# Mutations in an antibody Fv directed at the SAM domain of StAR-related lipid transfer protein 13

The target is the SAM domain of human StAR-related lipid transfer protein 13.

Target sequence: QQEIEAKEACDWLRAAGFPQYAQLYEDSQFPINIVAVKNDHDFLEKDLVEPLCRRLNTLNKCASMKLD

Starting Fv, with VH and VL each numbered sequentially: VH: QITLKESGPTLVKPTQTLTLTCTVSGFSLTDYYVNWIRQPPGKALEWLGVIGKSGFASYNAAFMSRLTITKDNSKNQVVLTMNNMDPVDTATYYCARALGDTNKGVAAYWGQGTLVTVSS VL: DIQMTQSPSSLSASVGDRVTITCKASQDISDQLAWYQQKPGKAPKLLIYDASSLHTGVPDRFSGSGYGTDFTFTISSLQPEDIATYFCQQYYKTPPTFGQGTKLEIK

Backbone model:
């Protein structure tokens, strides 16, 4: 269930022009500081910032629940 | 007193990885965004990407599969890495400080640039 | 990507002349347009941002106007040191894109 949510979030990230965050998740570099990411993307990608933050939040939750 | 300076190899063979370092002075990398922009000889400028105050980068989709921008705030350095170089990547490469937070794609202060030639 | 088309591609004028360069965006970019000057062998220099705001230290003979898709850059009285190529750039949407440039020469 969490694997499906994480895959869907990573698929969106790749399609939306944020493949680096999908790669960071696969490299076990989550959780990530979403406020810091938002602040660095909120000008040129302002229409995408809210959906980006949603997917990063999903991946943060999935990473924190990756206990057996 | 704001300065930026690009350094790295000036000749690269096809397929090799280019690494360029931008050394900045007169401002903190925690306060301003830094762009990488290139200009092929006789052609228009091409924006490559920008690295933000917190160290997260935005990339031009045309280059993002082989492009990485990172920084070290304590060393005042921004680093461009571009894999799989091709002769069409021959250009003068610039780093440039953004005007401000709301204009992070606007390059207000430029380095002198470094010409990178990609040839066998 | 948003394409930026400049007119003319080159221009010859006399000292004291009024010079006008235009830039057209392939879609609405609001006022998110900058103008740069580039002299041979040198890095570009920012002149104008947000279509009409002069960057610090830029002489007031340089001006810009426009909104949406049609933008104009003007030098009110051409000086010898204004020999350069001039570029527009949009930053409304990633990636920021540049016009092909207008080469300005003095007769």
């Amino acid at each position: 269930q969490q694997e499906i949510e994480a895959k869907e979030a990573c698929d969106w990230l790749r399609a939306a022009g944020f493949p680096q965050y999908a790669q960071l998740y696969e490299d076990s570099q989550f959780p990530i500081n979403i406020v810091a990411v938002k602040n660095d993307h909120d000008f040129l990608e302002k229409d995408l910032v809210e959906p980006l933050c949603r997917r990063l939040n999903t991946l943060n939750k999935c990473a924190s629940m990756k206990l057996d | 007193q704001i300065t930026l300076k690009e350094s790295g190899p000036t000749l690269v063979k096809p397929t090799q990885t280019l690494t360029l370092t931008c050394t900045v002075s007169g401002f903190s990398l925690t306060d301003y965004y830094v762009n990488w922009i290139r200009q092929p000889p006789g052609k228009a400028l091409e924006w490559l990407g920008v690295i933000g105050k917190s160290g997260f980068a935005s990339y031009n989709a045309a280059f993002m599969s082989r492009l990485t921008i990172t920084k070290d705030n304590s060393k005042n350095q921004v680093v461009l890495t571009m894999n799989n170089m091709d002769p069409v990547d021959t250009a003068t490469y610039y780093c440039a400080r953004a005007l401000g937070d709301t204009n992070k794609g606007v390059a207000a202060y430029w380095g002198q640039g470094t010409l990178v030639t990609v040839s066998s | 990507d948003i394409q930026m088309t400049q007119s003319p591609s080159s221009l010859s004028a006399s000292v004291g002349d009024r010079v006008t360069i235009t830039c057209k965006a392939s879609q609405d970019i609001s006022d998110q347009l900058a103008w740069y000057q580039q002299k041979p062998g040198k890095a570009p220099k920012l002149l104008i941002y947000d279509a009409s705001s002069l960057h610090t230290g830029v002489p007031d003979r340089f001006s810009g106007s426009g909104y949406g898709t049609d933008f104009t850059f003007t030098i009110s009285s051409l000086q010898p040191e204004d020999i350069a190529t001039y570029f527009c750039q949009q930053y409304y949407k990633t990636p920021p894109t540049f016009g092909q440039g207008t080469k300005l020469e003095i007769k």

All structures and binding effects described here are predicted by computation rather than measured in a laboratory.

## VH S58Q and VH G105Y

In the starting Fv, which is the initial working design, VH S58 hydrogen-bonds to target H41 and E45, while VH G105 grazes target F43 and L44. For this binder, VH S58Q with G105Y is predicted to hinder binding severely. The mutant has no reliable placement on the target. Either larger side chain might crowd the interface, but their effects cannot be separated.

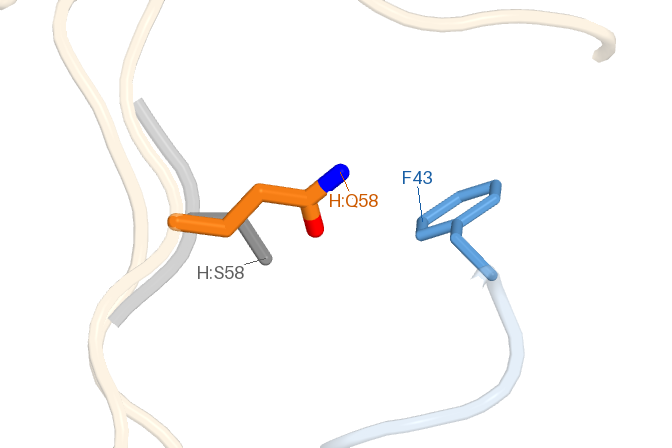
VH S58Q near target F43, with the earlier binder overlaid on the new pose (old side chain gray, new orange, target residues blue). Each close-up shows one of several predicted models, with close polar atoms joined by dashes; the discussion ignores those that don't recur across predictions.

## VH S54Y, VH F56Y and VH S58F

VH S54 rests against target A36, and VH F56 against target Y21, I32, A36, V37 and D40; both backbones hydrogen-bond to that aspartate. VH S58 bonds to target H41 and E45. When the three aromatic replacements enter the working design, predicted binding is essentially unchanged, and they are not kept.

The pose shifts. VH Y54 extends its packing to target N39 and D40, VH Y56 loses target I32, and VH F58 meets target F18, F43, L44 and L48. The new nonpolar contact may be offset by the lost serine hydrogen bonds and the departure of VH W47 and VL P96 from target L44.

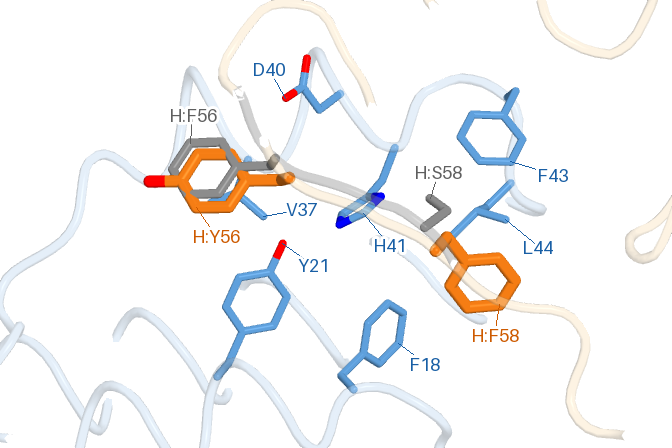
VH F56Y and S58F with target F18, Y21, V37, D40, H41, F43 and L44.

## VH F56Y, VH S58H and VH T102Y

This mutant alters VH F56, which covers the target patch around Y21 and V37; VH S58, the partner of target H41 and E45; and VH T102, which skims target F43. The computed outcome, relative to the working design, is a large loss. No dependable complex emerges. Because VH Y56 is tolerated in the preceding mutant, suspicion falls more on the other two mutations.

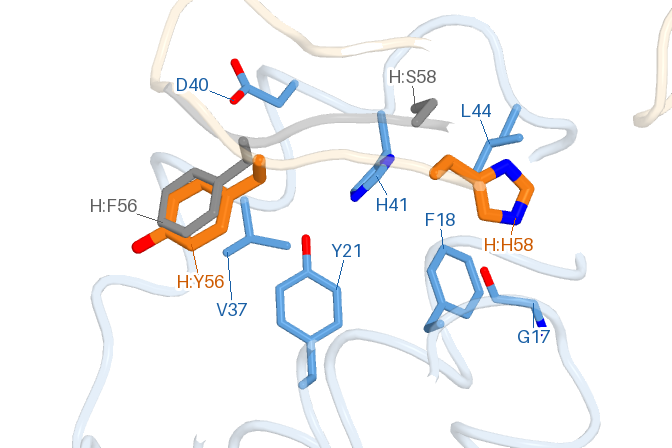
VH F56Y and S58H with target F18, Y21, V37, D40, H41 and L44.

## VH K53E

VH K53 engages target D40 through a backbone hydrogen bond. With glutamate in its place, modelled binding probably drops, and lysine stays. VH E53 keeps the backbone bond and adds a hydrogen bond to target N39, while VH W47 loses target L44. Any cost of placing a negative charge near target D40 may outweigh the added bond in this background.

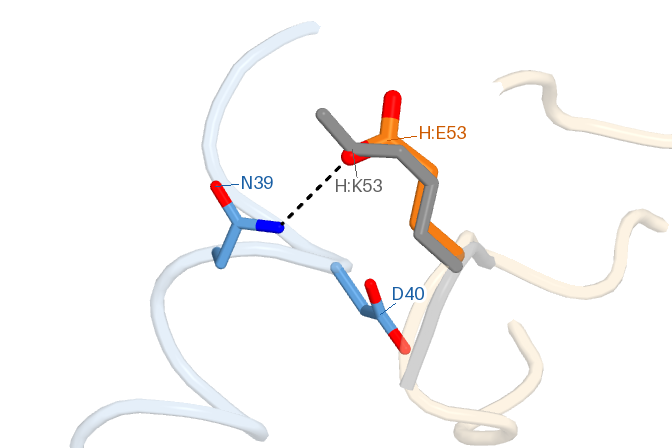
VH K53E beside target N39 and D40.

## VH S54E, VH S58Y and VH N103H

Before mutation, VH S54 contacts target A36 and D40, VH S58 bonds to target H41 and E45, and VH N103 only brushes target F43. Introducing the three mutations lowers predicted affinity.

VH E54 lies against target A36 and D40, VH Y58 trades the serine's hydrogen bonds for contact with target F18 and L44, and VH H103 finds no stable partner. VH W47 and VL P96 leave target L44, although contacts form elsewhere. Repulsion between VH E54 and target D40 plausibly contributes to the loss.

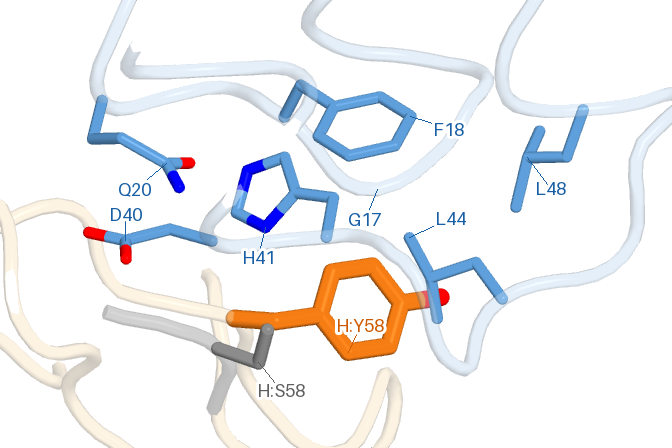
VH S58Y with target F18, Q20, H41, L44 and L48.

## VH S58H, VH N103L and VH K104W

VH S58, bonded to target H41 and E45, changes alongside two neighbours of target F43: VH N103, which scarcely reaches it, and VH K104, which leans on it. For this binder, the combination is expected to hinder binding greatly. The pose is too uncertain to interpret. Both mutants containing VH H58 fare badly, although neither isolates it.

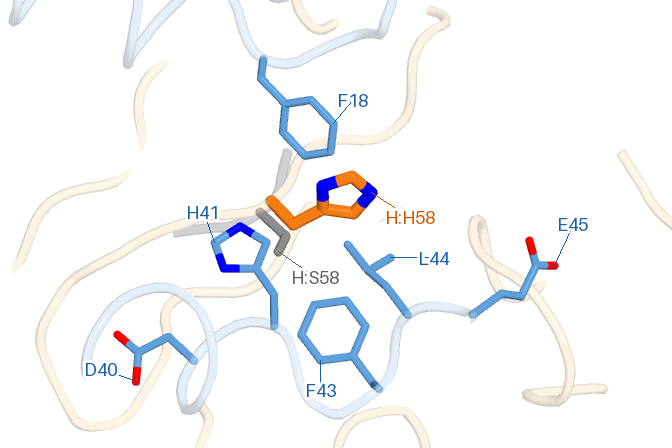
VH S58H with target F18, D40, H41, F43, L44 and E45.

## VH K53E, VH S54Y and VH F56Y

All three original residues bond to target D40 through their backbones, with VH S54 also touching target A36 and VH F56 covering the patch around target Y21. When these mutations are introduced, computed binding stays about the same, so the working design stands.

The backbone bonds persist, VH E53 and Y54 both reach target N39, and VH Y56 retains the phenylalanine's contacts. VL T94 gains a hydrogen bond to the backbone of target L44. This loop may tolerate the changes because its hold on target D40 relies on main-chain atoms.

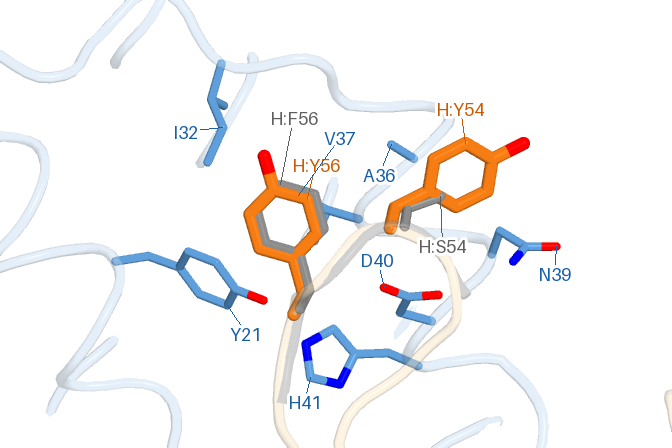
VH F56Y and S54Y with target Y21, I32, A36, V37, N39 and D40.

## VH K53Y, VH F56I and VH K104R

VH K53 makes a backbone bond to target D40, VH F56 spans target Y21, I32, A36, V37 and D40, and VH K104 touches target F43. Against the working design, the predicted outcome is a heavy loss. No credible binding geometry is found. Branched isoleucine may be a poor substitute for the flat ring at VH 56, though the other mutations could also matter.

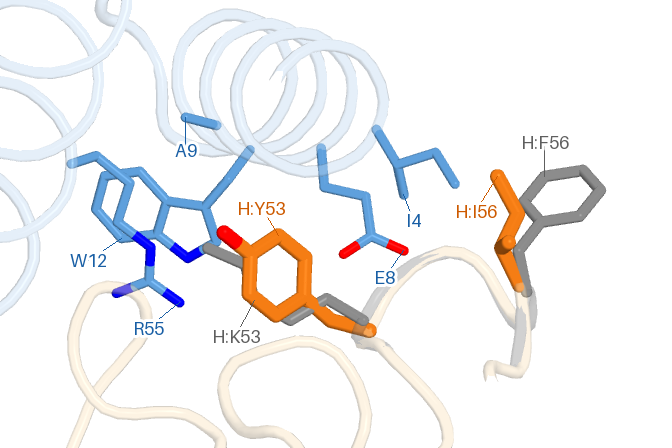
VH F56I and K53Y, with the earlier binder overlaid on the new pose, near target I4, E8, A9, W12 and R55.

## VH S54Y and VH G105L

VH S54 touches target A36 and bonds to target D40 through its backbone, while VH G105 makes only glancing contact with target F43 and L44. With tyrosine and leucine at these positions, modelled binding rises, and this mutant becomes the working design.

VH Y54 spreads over target A36, N39 and D40. VH L105 settles against target F43, as do VH V50 and S58, and VL K93 forms a salt bridge with target E45. Losses include the bond from VH S58 to target E45. Better burial of target F43 is a likely benefit, but neither mutation is tested alone.

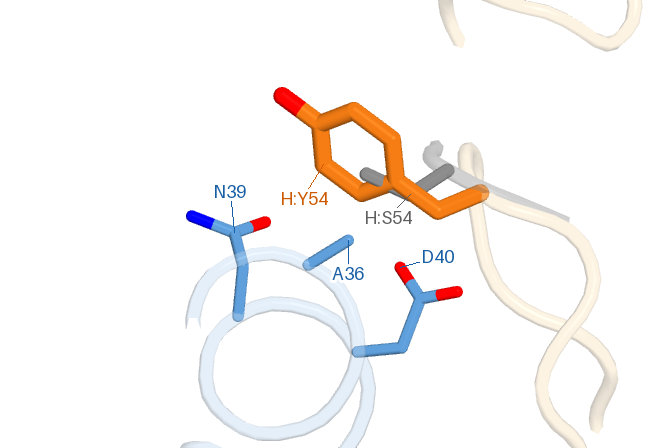
VH S54Y with target A36, N39 and D40.

## VH F56Y and VH G100N

VH F56 still covers target Y21, I32, A36, V37 and D40, whereas VH G100 has no lasting target contact. Introducing tyrosine and asparagine keeps predicted affinity about level, and neither is adopted. VH Y56 reproduces the old contacts and VH N100 makes none, suggesting that the ring at VH 56 matters more than an added hydroxyl.

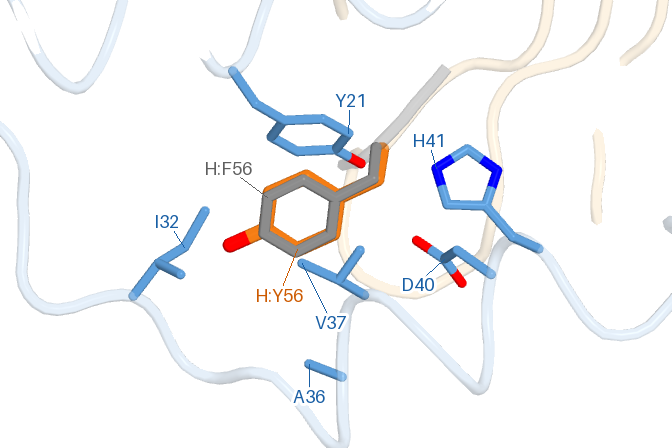
VH F56Y with target Y21, I32, A36, V37, D40 and H41.

## VH Y33H, VH Y54S and VL S53K

VH Y33 bonds to the backbone of target N39 and touches target D40 and F43. VH Y54 covers target A36, N39 and D40, and VL S53 has no regular target partner. For this binder, the three mutations are predicted to be binding-neutral, and they are not carried forward.

VH H33 bonds to the backbone of target D40 instead, VH S54 keeps only its backbone bond, and VH F56 loses target I32. The packing of VH Y54 thus appears dispensable here, unless the other mutations compensate.

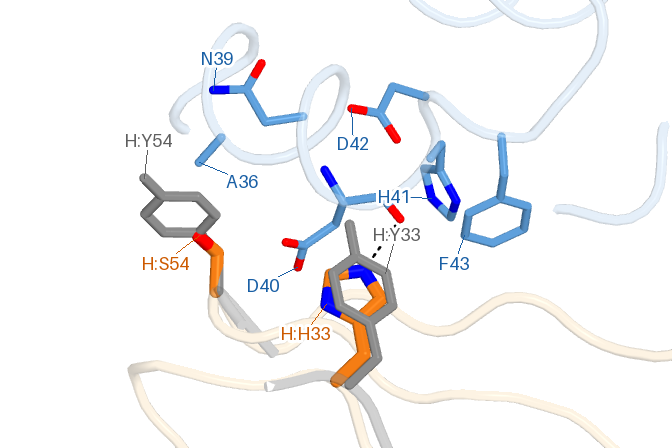
VH Y33H and Y54S with target A36, N39, D40, H41, D42 and F43.

## VH K53E, VH F56Y and VH S58F

VH K53 and F56 make backbone bonds to target D40, the latter also covering the patch around target Y21. VH S58 now bonds to target H41 and touches target F43. When the three mutations enter the working design, predicted binding improves, and all are kept.

VH F58 nestles among target F18, F43 and L44. VH E53 retains its backbone bond, and VH Y56 gives up only target I32. VH Y33 gains a bond to the backbone of target D40, while VH Y59 and M64 reach target Q20 and P19, respectively. Filling the hydrophobic patch is a plausible explanation. VH F58 also appears in an earlier neutral mutant, so any benefit may depend on neighbours such as VH L105.

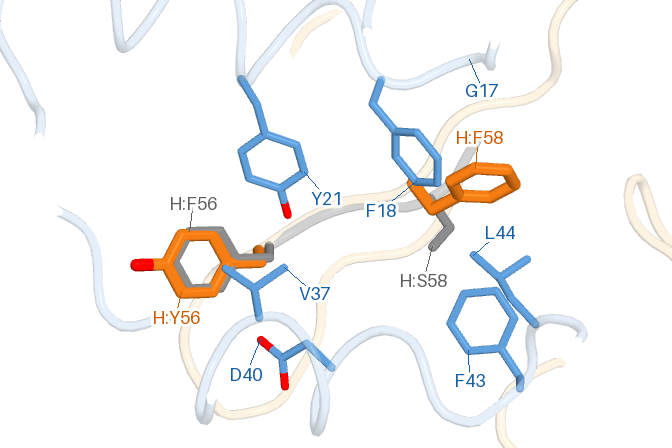
VH F56Y and S58F with target G17, F18, Y21, V37, D40, F43 and L44.

## VH Y54V, VH G55K and VH Y56Q

These consecutive CDR-H2 residues all bond to target D40 through their backbones, and the two tyrosines together cover target Y21, A36, V37, N39 and D40. The computed outcome, compared with the working design, is a large loss. The binding mode becomes uncertain. Removing both rings probably sacrifices packing, and replacing glycine may distort the turn around target D40.

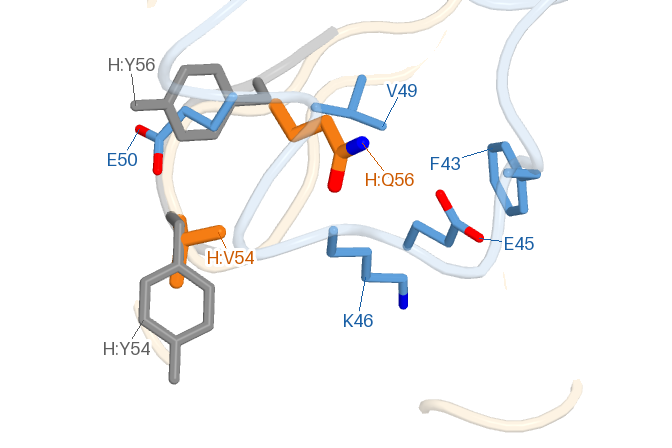
VH Y56Q and Y54V, with the earlier binder overlaid on the new pose, near target F43, E45, K46, V49 and E50.

## VH T102G, VL Q32K and VL L54R

None of VH T102, VL Q32 and VL L54 touches the target consistently. With glycine, lysine and arginine in their places, modelled binding rises, and the mutant becomes the working design.

The new residues also lack stable target contacts, though VH K104 gains packing against target F43. Direct contacts therefore explain little. Glycine might let CDR-H3 settle differently, or added positive charge might complement target D40, D42 and E45 from a distance.

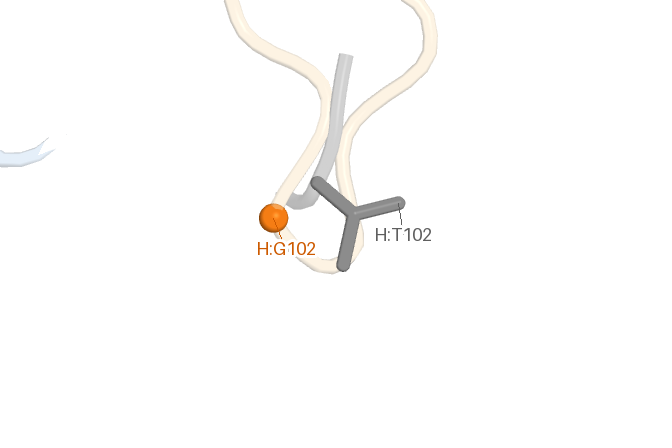
VH T102G, with no target residue near enough to be shown.

## VH A57T

VH A57 hydrogen-bonds to target Q20 through its backbone. Introducing threonine raises predicted affinity, and the mutation joins the working design. VH T57 preserves the backbone bond and adds a side-chain hydrogen bond to the same glutamine. The gain belongs to this single mutation, most likely because its hydroxyl reaches a polar partner that the backbone already holds close.

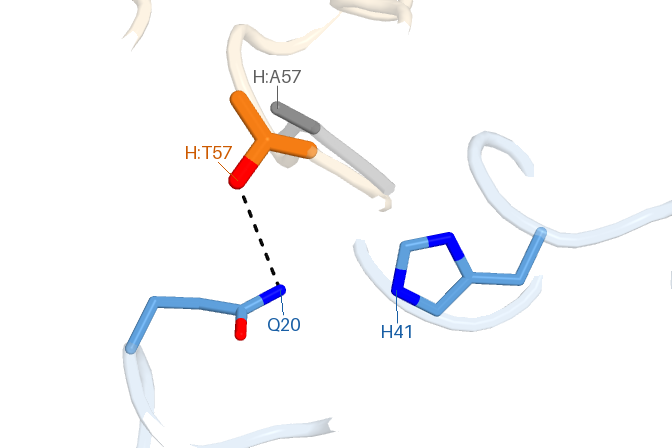
VH A57T with target Q20 and H41.

## VH F58Y and VH L105M

VH F58 now sits among target F18, H41, F43 and L44, and VH L105 abuts target F43. For this binder, the tyrosine and methionine pair is predicted to hinder binding and is not retained.

Both new residues keep the same partners, so local contacts do not explain the loss. Elsewhere, VH Y33 loses a hydrogen bond to target D42 and VH M64 leaves target P19. A hydroxyl in a largely nonpolar site, or methionine's greater flexibility, could be the cost.

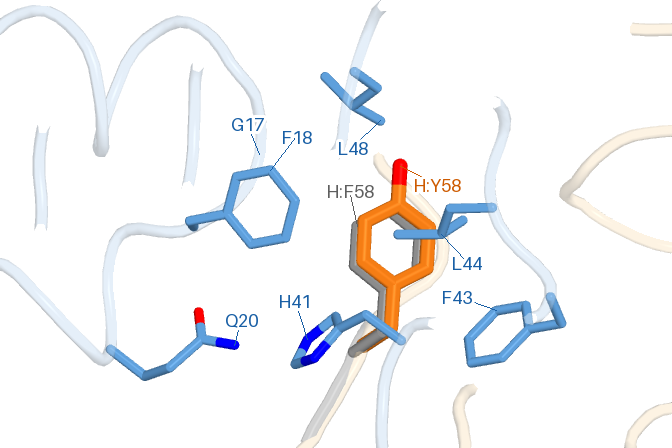
VH F58Y with target F18, Q20, H41, F43, L44 and L48.

## VH Y56H, VH F58I and VL T94L

VH Y56 covers target Y21, A36, V37 and D40; VH F58 contacts target F18, H41, F43 and L44; and VL T94 touches target F43. When these mutations are introduced, predicted binding weakens sharply. No trustworthy pose remains. Shrinking both aromatic residues may leave their patches poorly filled, although an effect of VL L94 cannot be excluded.

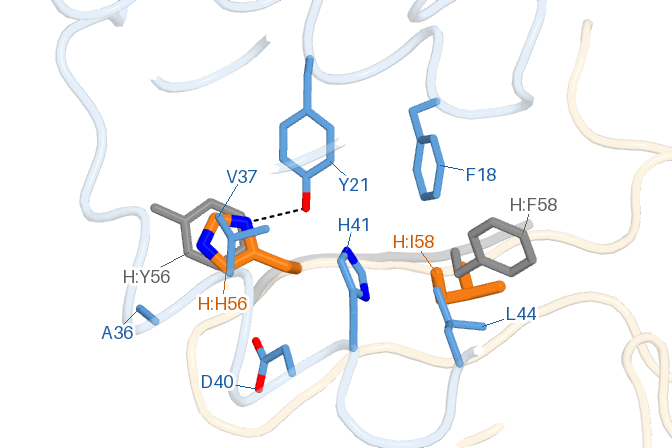
VH Y56H and F58I with target F18, Y21, A36, V37, D40, H41 and L44.

## VH Y54S, VH T57A and VH G102S

VH Y54 lies over target A36, N39 and D40, VH T57 bonds to target Q20 through backbone and side chain, and VH G102 has no persistent target contact. The predicted outcome is a loss relative to the working design, which is retained.

VH S54 and A57 keep only their backbone bonds, while VH Y33 loses its bond to target D42 and VH M64 parts from target P19. Undoing the favorable VH A57T mutation probably accounts for at least some of the decline.

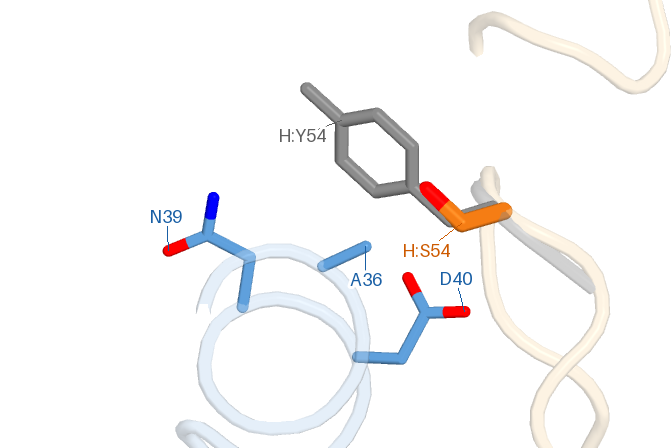
VH Y54S with target A36, N39 and D40.

## The final design

The best design is the one produced by VH A57T. It carries VH K53E, S54Y, F56Y, A57T, S58F, T102G and G105L, together with VL Q32K and L54R. Its predicted binding is far better than that of the starting Fv, and its interface is modelled with confidence.

Final sequence: VH: QITLKESGPTLVKPTQTLTLTCTVSGFSLTDYYVNWIRQPPGKALEWLGVIGEYGYTFYNAAFMSRLTITKDNSKNQVVLTMNNMDPVDTATYYCARALGDGNKLVAAYWGQGTLVTVSS VL: DIQMTQSPSSLSASVGDRVTITCKASQDISDKLAWYQQKPGKAPKLLIYDASSRHTGVPDRFSGSGYGTDFTFTISSLQPEDIATYFCQQYYKTPPTFGQGTKLEIK

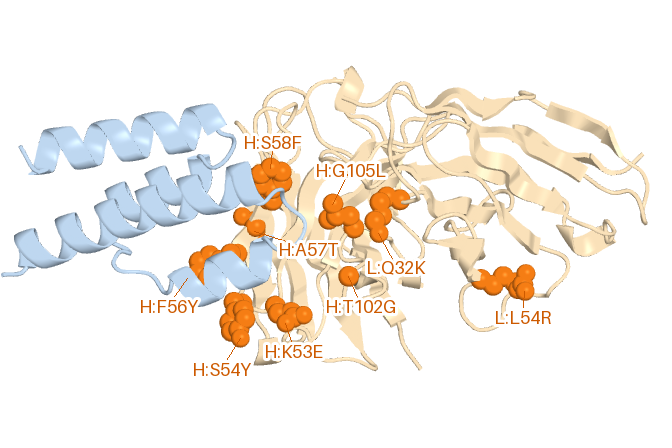
The final complex, with the target pale blue, the binder pale orange and side chains that differ from the start as orange spheres.

## What the predictions favor

The predictions favor an interface built on CDR-H2, with the backbone of VH 53 to 56, including VH G55, holding target D40. VH 56 suits phenylalanine or tyrosine over target Y21, A36 and V37. Threonine at VH 57, bonding to target Q20, is the only improvement shown in isolation. Tyrosine at VH 54 adds packing but appears less essential.

The hydrophobic target patch of F18, F43 and L44 is best served by phenylalanine at VH 58 alongside leucine at VH 105. Around it, VH Y33 supplies hydrogen bonds, and VH K104 and VL K93 form salt bridges with target D42 and E45, respectively.

The predictions disfavor mutants with isoleucine, glutamine or histidine at VH 56, and those with glutamine, histidine, isoleucine or even tyrosine at VH 58. An acid at VH 54, lysine at VH 55 and tyrosine at VH 105 are also suspect. Each of these appears only alongside other mutations, so these cautions remain inferences.